Side-chain requirements for a nanobody against a Thermogladius DUF86 protein

The site on this DUF86 domain-containing protein from Thermogladius poses a problem of mixed chemistry. Its largely helical surface sets leucine, tryptophan, valine and alanine among acidic and basic side chains, so a binder has to cover nonpolar patches without stranding the neighbouring charges.

Target sequence: MSSLSLEDMLTSLKKLVDDFEEIIDFAKGIRYASDRKLIKGFIQRLSNALDKTSWLLEEYGKATTGDPLMLKYIQTYHAYLTMVTIPYLKDLLYEALFELEKKGFREECDDLRVLRDRISLFLKASVEV

Starting nanobody: QVQLVESGGGSVQAGGSLRLSCAASGNTSSIIAMGWFRQAPGKEREGVAALSTRSGGTYYADSVKGRFTVSLDNAKNTVYLQMNSLKPEDTALYYCAAGYLFVGGKAFNEEYFQYWGQGTQVTVSA

Here is the predicted structure of the unmutated complex.
């Protein structure tokens, strides 16, 4: 059992930002999808990325000592992820759900609503940490 | 969309042991936290033990540390609570709970648990 180094934490945060930016690109088109397989693929990728945010919540609050410049970068990437990137994705999901529900993708929309709920809870938890 | 079913409760003498089980079914892919809460008559529900389904990290209430062990069998989607050295004050209705987040230091915040079982009774006689 070991805590992550500040370098590992920063690397993980940068990767999470990259992962979510790719998901945002995917999400911009998902409301136009008519292929169920494409929608399910998006759901799987979003689910995997959200799993990594759980890891972040477990570890981020432990990063309280160390190089001040490193801590500042960690805080900056964390803020970008939680205040810009993921909130934007949440808005895109709202738009996608509105359109996909009209097309009758009920099961996929149920899954997306669970993922949107996970996002909302993550964002709330991130403010409290 | 997730159902939790507890089992393994019962009556036992002080000093005895019980093992509770909680089988999860449905769409469990988003479940990050699983845990056990308990409620004695006339008291507020309190956290007992929780774990992360991803990291395996565990968290225990001070009153049960060293006596209770929470564990997960991923193959069966089942979380367990091994309760040893039971005391009369452990008497309560024990609930399994599952949720979307596991937050270190706040593992027992009930708002992080979206799904709850119906509970299984544990009674410990003096």
């Amino acid at each position: 059992m070991s805590s992550l180094s500040l370098e590992d934490m920063l690397t993980s945060l940068k990767k999470l930002v990259d992962d979510f930016e790719e998901i945002i690109d995917f999400a911009k088109g998902i409301r136009y999808a008519s292929d169920r397989k494409l929608i399910k693929g998006f759901i799987q990728r979003l689910s995997n990325a959200l799993d990594k945010t759980s890891w972040l919540l477990e570890e981020y609050g432990k990063a309280t000592t160390g190089d001040p410049l490193m801590l500042k970068y960690i805080q900056t990437y964390h803020a970008y992820l939680t205040m810009v990137t993921i909130p934007y994705l949440k808005d895109l999901l709202y738009e996608a759900l509105f359109e996909l529900e009209k097309k009758g993708f009920r099961e996929e929309c149920d899954d997306l609503r669970v993922l949107r709920d996970r996002i909302s809870l993550f964002l709330k938890a991130s403010v409290e940490v | 969309q997730v159902q939790l079913v507890e089992s393994g409760g019962g009556s036992v003498q002080a000093g005895g042991s019980l093992r509770l089980s909680c089988a999860a079914s449905g769409n469990t892919s988003s479940i990050i936290a699983m845990g056990w809460f308990r409620q004695a008559p006339g008291k507020e529900r309190e956290g007992v033990a929780a774990l992360s389904t991803r990291s395996g990290g565990t968290y225990y209430a001070d009153s049960v540390k060293g006596r209770f062990t929470v564990s997960l069998d991923n193959a069966k989607n089942t979380v367990y609570l091994q309760m040893n050295s039971l005391k009369p004050e452990d008497t309560a209705l024990y609930y399994c709970a599952a949720g979307y987040l596991f937050v270190g230091g706040k593992a027992f915040n009930e708002e992080y648990f979206q799904y709850w079982g119906q509970g299984t009774q544990v009674t410990v006689s003096a």

All structures and binding changes described here are predictions of a computational model rather than observations. Numbering is sequential along each chain and follows no antibody scheme. Mutations are always in the nanobody, and each variant is built on and compared with the current lead, initially the starting design.

At the start, the nanobody's CDR1 reaches target S54, D111 and R118, while CDR2 makes polar contacts with target D51 and E58. CDR3 covers target L57 and L121 and extends to target K124 and E128.

1. The first variant combines I32Y in CDR1 with L101I in CDR3. I32 rests against target S54, and L101 against target L57, L121 and F122. The pair is predicted to strengthen binding, and the variant becomes the current lead. Y32 spans target S54, W55 and E58, hydrogen-bonding to the last, while I101 gives up target F122. Nanobody R54 loses its salt bridge to target D51, but S30 now bonds to that aspartate, and the Y100 backbone to target S54. Tyrosine's ring and hydroxyl plausibly suit this mixed patch, although neither mutation is isolated.

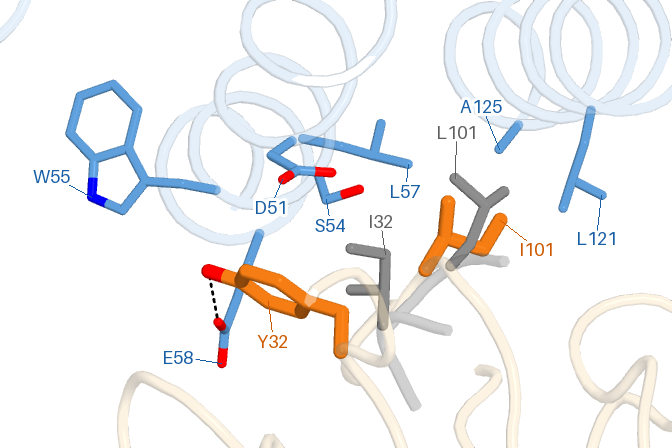
I32Y and L101I near target S54, W55, L57, E58 and L121, with old side chains gray, new ones orange and target residues blue. In every panel, a dashed line is a polar contact in that particular model; the text follows the consensus of the predictions, so the two can differ.

2. Y32W enlarges the ring that contacts target S54, W55 and E58. The variant ranks far lower, and no reliable binding arrangement emerges. Aromatic character alone is evidently insufficient: the indole may be too wide, and it lacks tyrosine's hydroxyl.

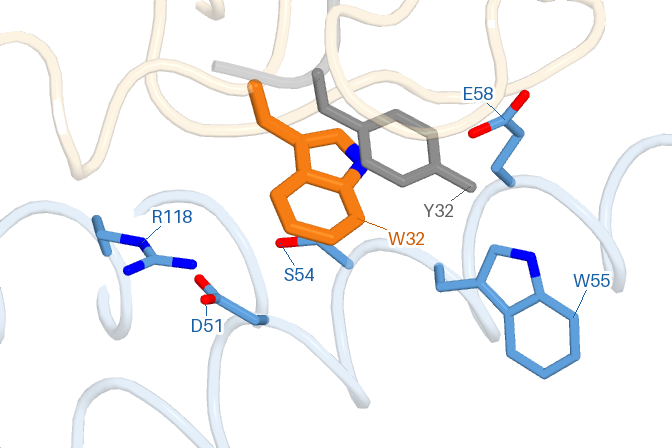
Y32W with target D51, S54, W55, E58 and R118.

3. S52Q lengthens a CDR2 serine that hydrogen-bonds to target E58. Predicted affinity decreases sharply, and the nanobody's placement becomes uncertain. Since glutamine can also donate hydrogen bonds, lack of room is a likely explanation.

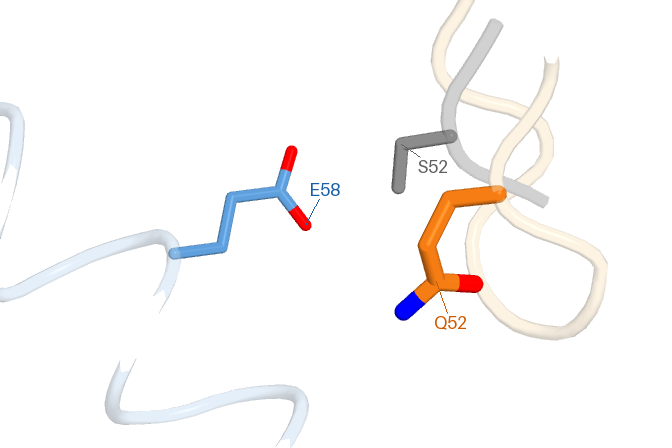
S52Q beside target E58.

4. Q114V replaces a CDR3 glutamine that only grazes target L121. The variant comes out ahead in the prediction and is carried forward. Valine is equally peripheral, though nanobody I101 gains contact with target A125 and Y112 loses contact with target L121. The direct contacts do not explain the gain, which may reflect an adjustment of the loop.

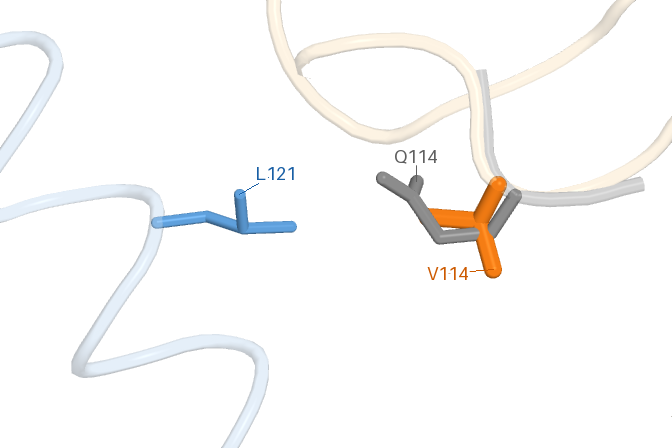
Q114V near target L121.

5. T28I, G104P, N109R and Y112W enter together. T28 and G104 have no persistent partner, N109 and Y112 hydrogen-bond to target E128, and Y112 also lies against target A125. The combination ranks higher and becomes the current lead. P104 now meets target E58, R109 forms a salt bridge with target E128, and W112 covers target A125 and E128, while I28 remains unengaged. Charge pairing, a broader ring and a proline-stiffened loop could each contribute.

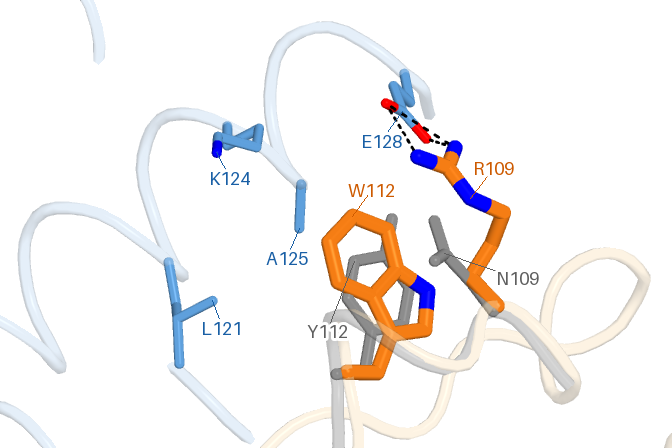
Y112W and N109R with target L121, K124, A125 and E128.

6. Y32F removes the hydroxyl from the ring at target S54, W55 and E58, and Y100K replaces a tyrosine that leans on target R118 and bonds through its backbone to target S54. Together they are expected to hurt considerably. The complex cannot be modelled with confidence. Losing the hydrogen bond to target E58, placing a positive charge beside target R118, or both may be responsible.

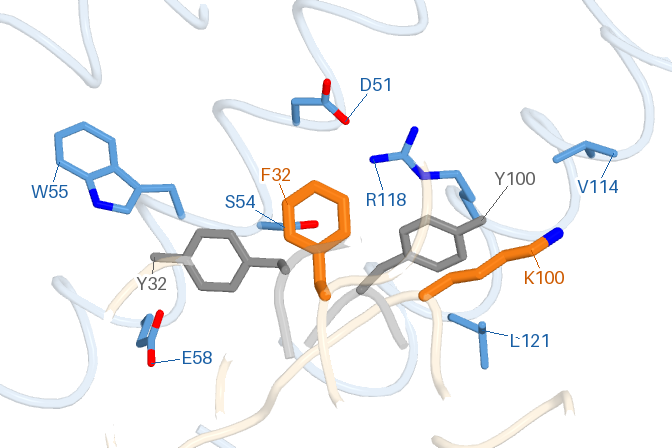
Y32F and Y100K with target S54, W55, E58, R118 and L121.

7. S55Y puts a ring in place of another CDR2 serine hydrogen-bonded to target E58. It is predicted to weaken binding greatly. Y55 touches target M1, E58 and E59 but lacks the serine's bond, although nanobody S52 makes one to the same glutamate. Wider contact apparently does not replace a small, well-placed donor.

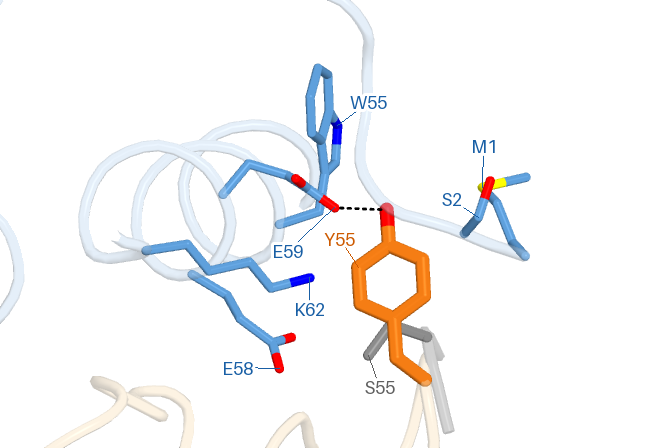
S55Y among target M1, W55, E58, E59 and K62.

8. Y32P and S55R replace residues that both hydrogen-bond to target E58, with Y32 also covering target S54 and W55. The variant falls far behind in the prediction. P32 reaches only target S54, whose bond to the nanobody's Y100 backbone disappears, and R55 forms a salt bridge with target E59. The new ion pair seems unable to offset the lost ring and hydrogen bonds, and proline may also distort CDR1.

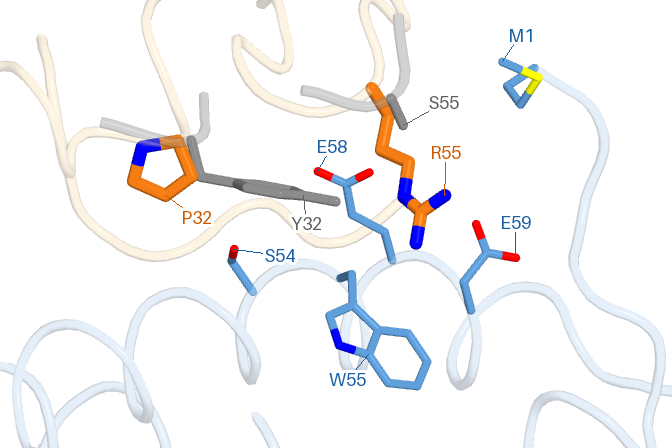
Y32P and S55R with target S54, W55, E58 and E59.

9. This variant carries Y32T, Y100W, F102L and E111D. In the current lead, Y32 spans target S54, W55 and E58, Y100 meets target S54 and R118, F102 adjoins target E58, and E111 pairs with target K124. Predicted affinity decreases steeply. W100 spreads over target V114, D117, R118 and L121, and D111 keeps the salt bridge, but T32 engages only target S54 and L102 hardly reaches target E58. Poorer coverage of that glutamate is a plausible cause, though the individual effects cannot be separated.

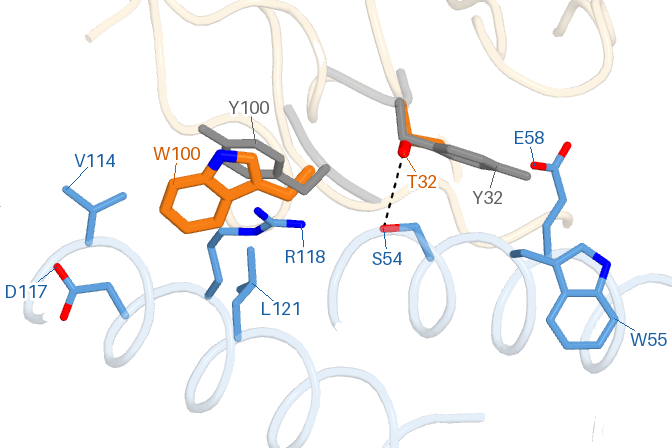
Y32T and Y100W with target S54, E58, V114, D117, R118 and L121.

10. Y32D, S52R, F102Y and P104N all alter neighbours of target E58, which Y32, F102 and P104 contact firmly and S52 at this stage only lightly. The variant ranks much lower and yields no dependable structure of the complex. An acid near the target glutamate, a bulky residue at nanobody position 52 and a looser CDR3 are all possible liabilities.

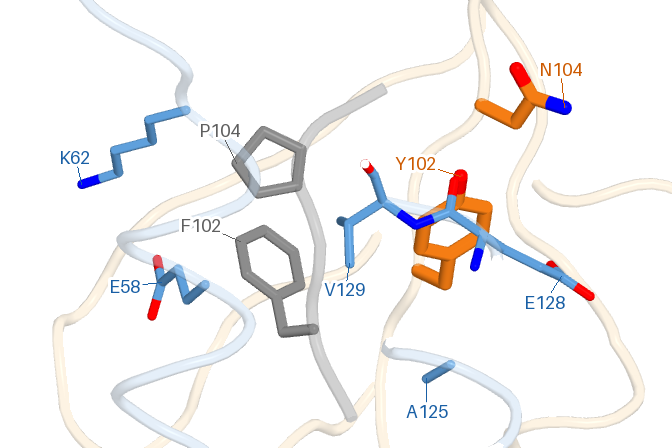
F102Y and P104N, overlaid on the earlier design's pose, with target E58, K62, A125, E128 and V129.

11. Y32D and F102Y now appear as a pair, replacing rings that lie against target E58. Binding is again predicted to weaken greatly, with the orientation left unresolved. S52R and P104N are therefore not needed for a large loss. Aspartate is the more drastic substitution, but F102Y may also contribute.

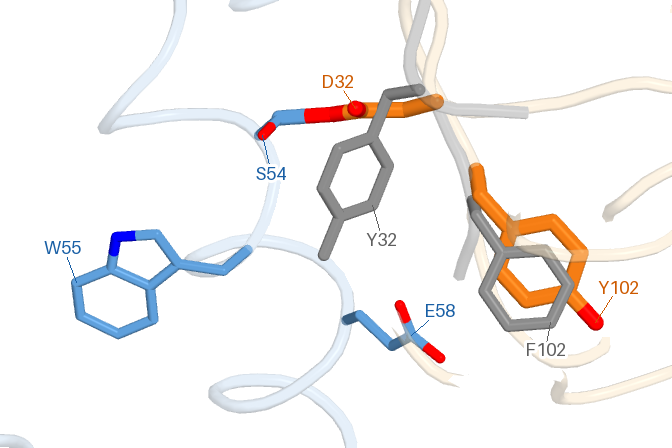
Y32D and F102Y with target S54, W55 and E58.

12. E111D shortens an acid that lies along target K124 and pairs with it, close to the like charge of target E128. Predicted affinity is essentially unchanged, so the current lead stays. D111 retains the salt bridge but loses both the close packing and the approach to target E128, effects that may cancel.

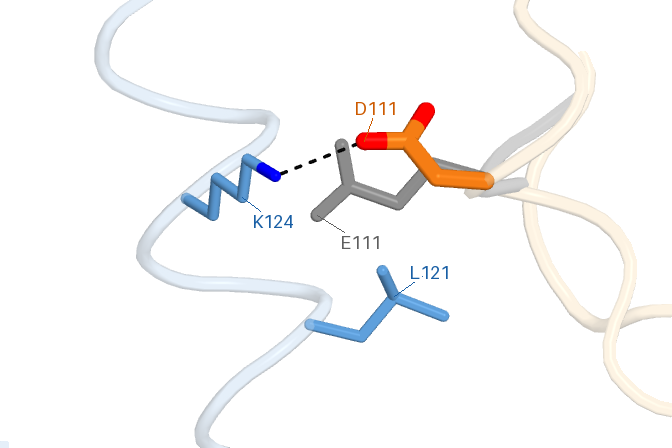
E111D beside target L121 and K124.

13. S30G, G57S and G99S accompany E111D. S30 hydrogen-bonds to target D51, G57 skims target E58, G99 has no stable contact, and E111 pairs with target K124. The set is expected to help, and all four mutations are kept. S57 adds a hydrogen bond to target E58, G30 forfeits the one to target D51, S99 brushes target L121, and D111 preserves the ion pair. Because E111D alone is neutral, the gain probably involves the other mutations, perhaps through the new serine bond.

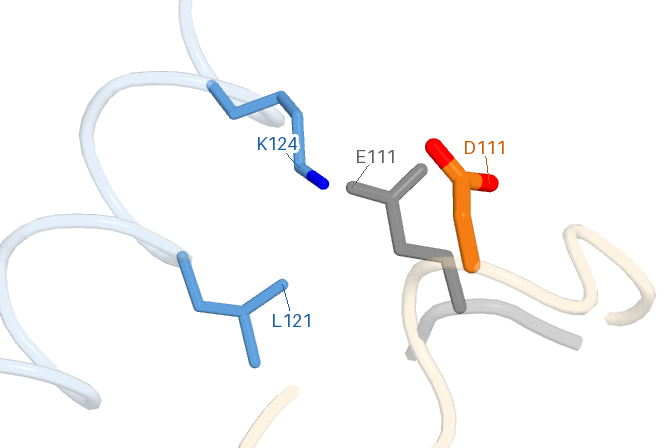
E111D in the combined variant, with target L121 and K124.

14. S55R replaces a donor to target E58, while I101T replaces a nonpolar side chain seated on target L57 and L121. The variant comes out far behind in the prediction. R55 forms salt bridges with target E58 and E59 but approaches the positive target K62. T101 loses target L57, and nanobody F102 disengages from target E58. Arginine's bulk and charge repulsion, or reduced nonpolar burial at threonine, may outweigh the new ion pairs.

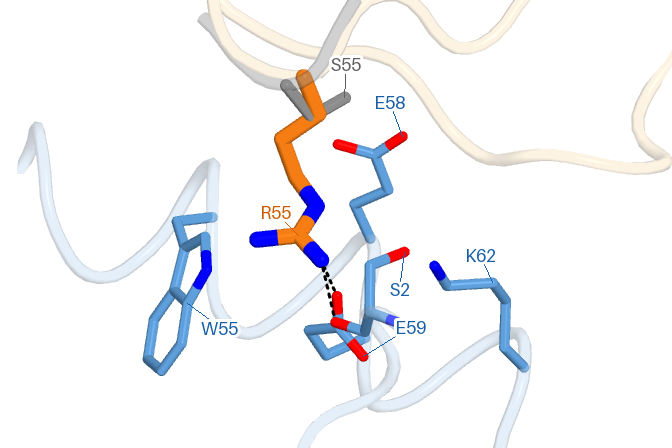
S55R with target S2, W55, E58, E59 and K62.

15. Y32D alone substitutes an acid for the tyrosine that covers target S54 and W55 and bonds to target E58. Predicted affinity decreases by a large margin. D32 makes only glancing contact with target S54 and W55, and nanobody S57 also loses its bond to target E58. A short carboxylate presumably can neither fill the space nor partner the glutamate, which could also account for variants 10 and 11.

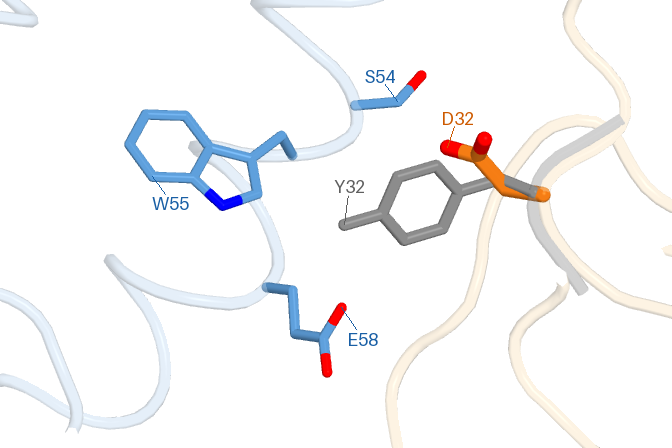
Y32D facing target S54, W55 and E58.

16. G30K and Y32K introduce lysines into CDR1, where G30 lies at the fringe of target D51 and R118 and Y32 engages target S54, W55 and E58. The variant ranks far lower. K30 bonds to target S47 and pairs with target D51, and nanobody R54 pairs with target E58. However, K32 contacts only target S54, and the nanobody's S57 hydrogen bond is lost. Complementary charge appears to be a poor substitute for the tyrosine's fit.

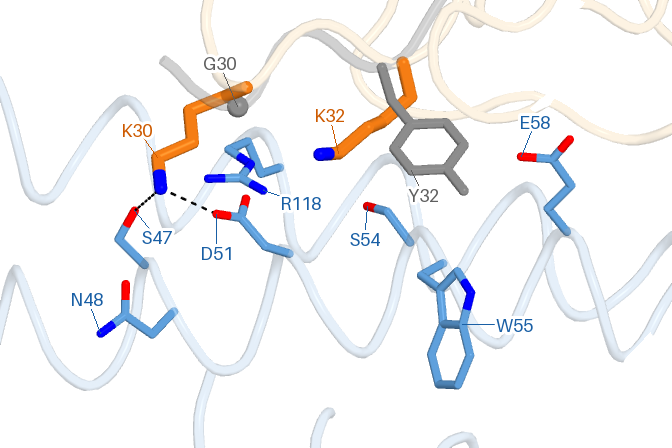
G30K and Y32K with target S47, D51, S54, W55 and E58.

17. S52K, R54H, I101M and W112V change CDR2 and CDR3 together. S52 and R54 lightly touch target E58 and D51, respectively, while I101 sits on target L57 and L121, and W112 on target L121, A125 and E128. These mutations are expected to hurt substantially. No trustworthy arrangement is obtained, so contacts cannot explain the loss, though crowding at nanobody position 52 and removal of the tryptophan ring are candidates.

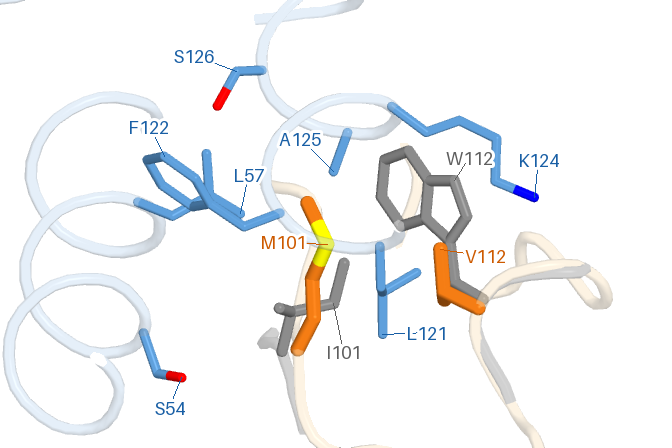
I101M and W112V, overlaid on the earlier design's pose, with target L57, L121, F122, K124 and A125.

18. F108L trims a CDR3 residue with no lasting target contact. Predicted affinity increases, and the mutation is retained. L108 also stays off the target, but nanobody K106 gains a salt bridge with target E128, Y100 meets target L121, and P104 meets target G61. In exchange, V103 leaves target L57 and V129, and W112 leaves target L121. The benefit is probably indirect, arising from a change in loop shape.

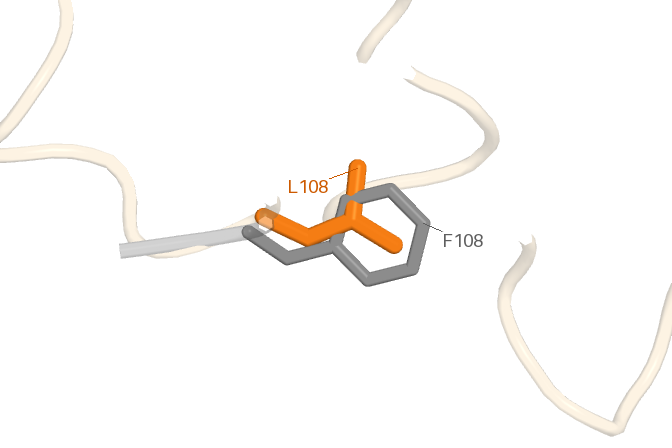
F108L, with no target residue near enough to be drawn.

Variant 18 is the best design overall, ranking far above the start with a confidently predicted interface. It carries T28I, S30G, I32Y, G57S, G99S, L101I, G104P, F108L, N109R, E111D, Y112W and Q114V.

Final nanobody: QVQLVESGGGSVQAGGSLRLSCAASGNISGIYAMGWFRQAPGKEREGVAALSTRSGSTYYADSVKGRFTVSLDNAKNTVYLQMNSLKPEDTALYYCAASYIFVPGKALREDWFVYWGQGTQVTVSA

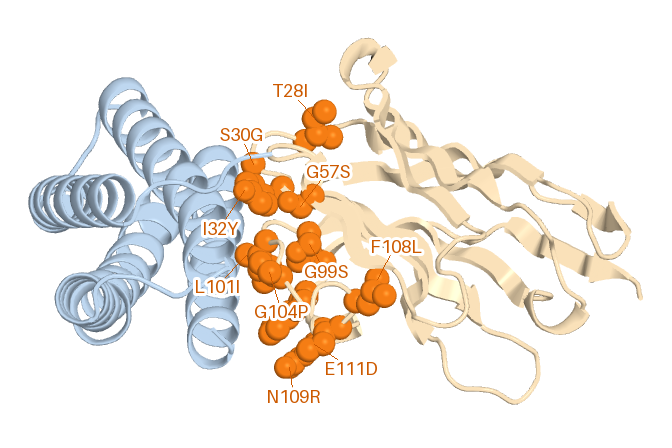
The final complex, with the target pale blue, the nanobody pale orange and side chains that differ from the start as orange spheres.

The predictions favor a binder that surrounds target E58 with neutral hydrogen-bond donors and closely fitting rings. Nanobody Y32 supplies both while covering target S54 and W55, supported by the small donors S55 and S57 and the rings of F102 and P104. In CDR3, the favored design places nonpolar I101 on target L57 and L121, aromatic Y100 on target R118 and L121, and W112 across target K124, A125 and E128. Charges are matched at this end of the site, with an acid at nanobody position 111 for target K124, and basic K106 and R109 for target E128. Aliphatic residues at nanobody positions 108 and 114 are also favored, despite little or no direct contact.

The predictions disfavor every tested replacement of nanobody Y32 and every tested enlargement of S52 or S55. Replacements of nanobody Y100, I101 and F102 also fare poorly, but only in combinations, so those preferences are less certain. Added salt bridges or broader contacts do not rescue any variant that disturbs the close fit around target E58.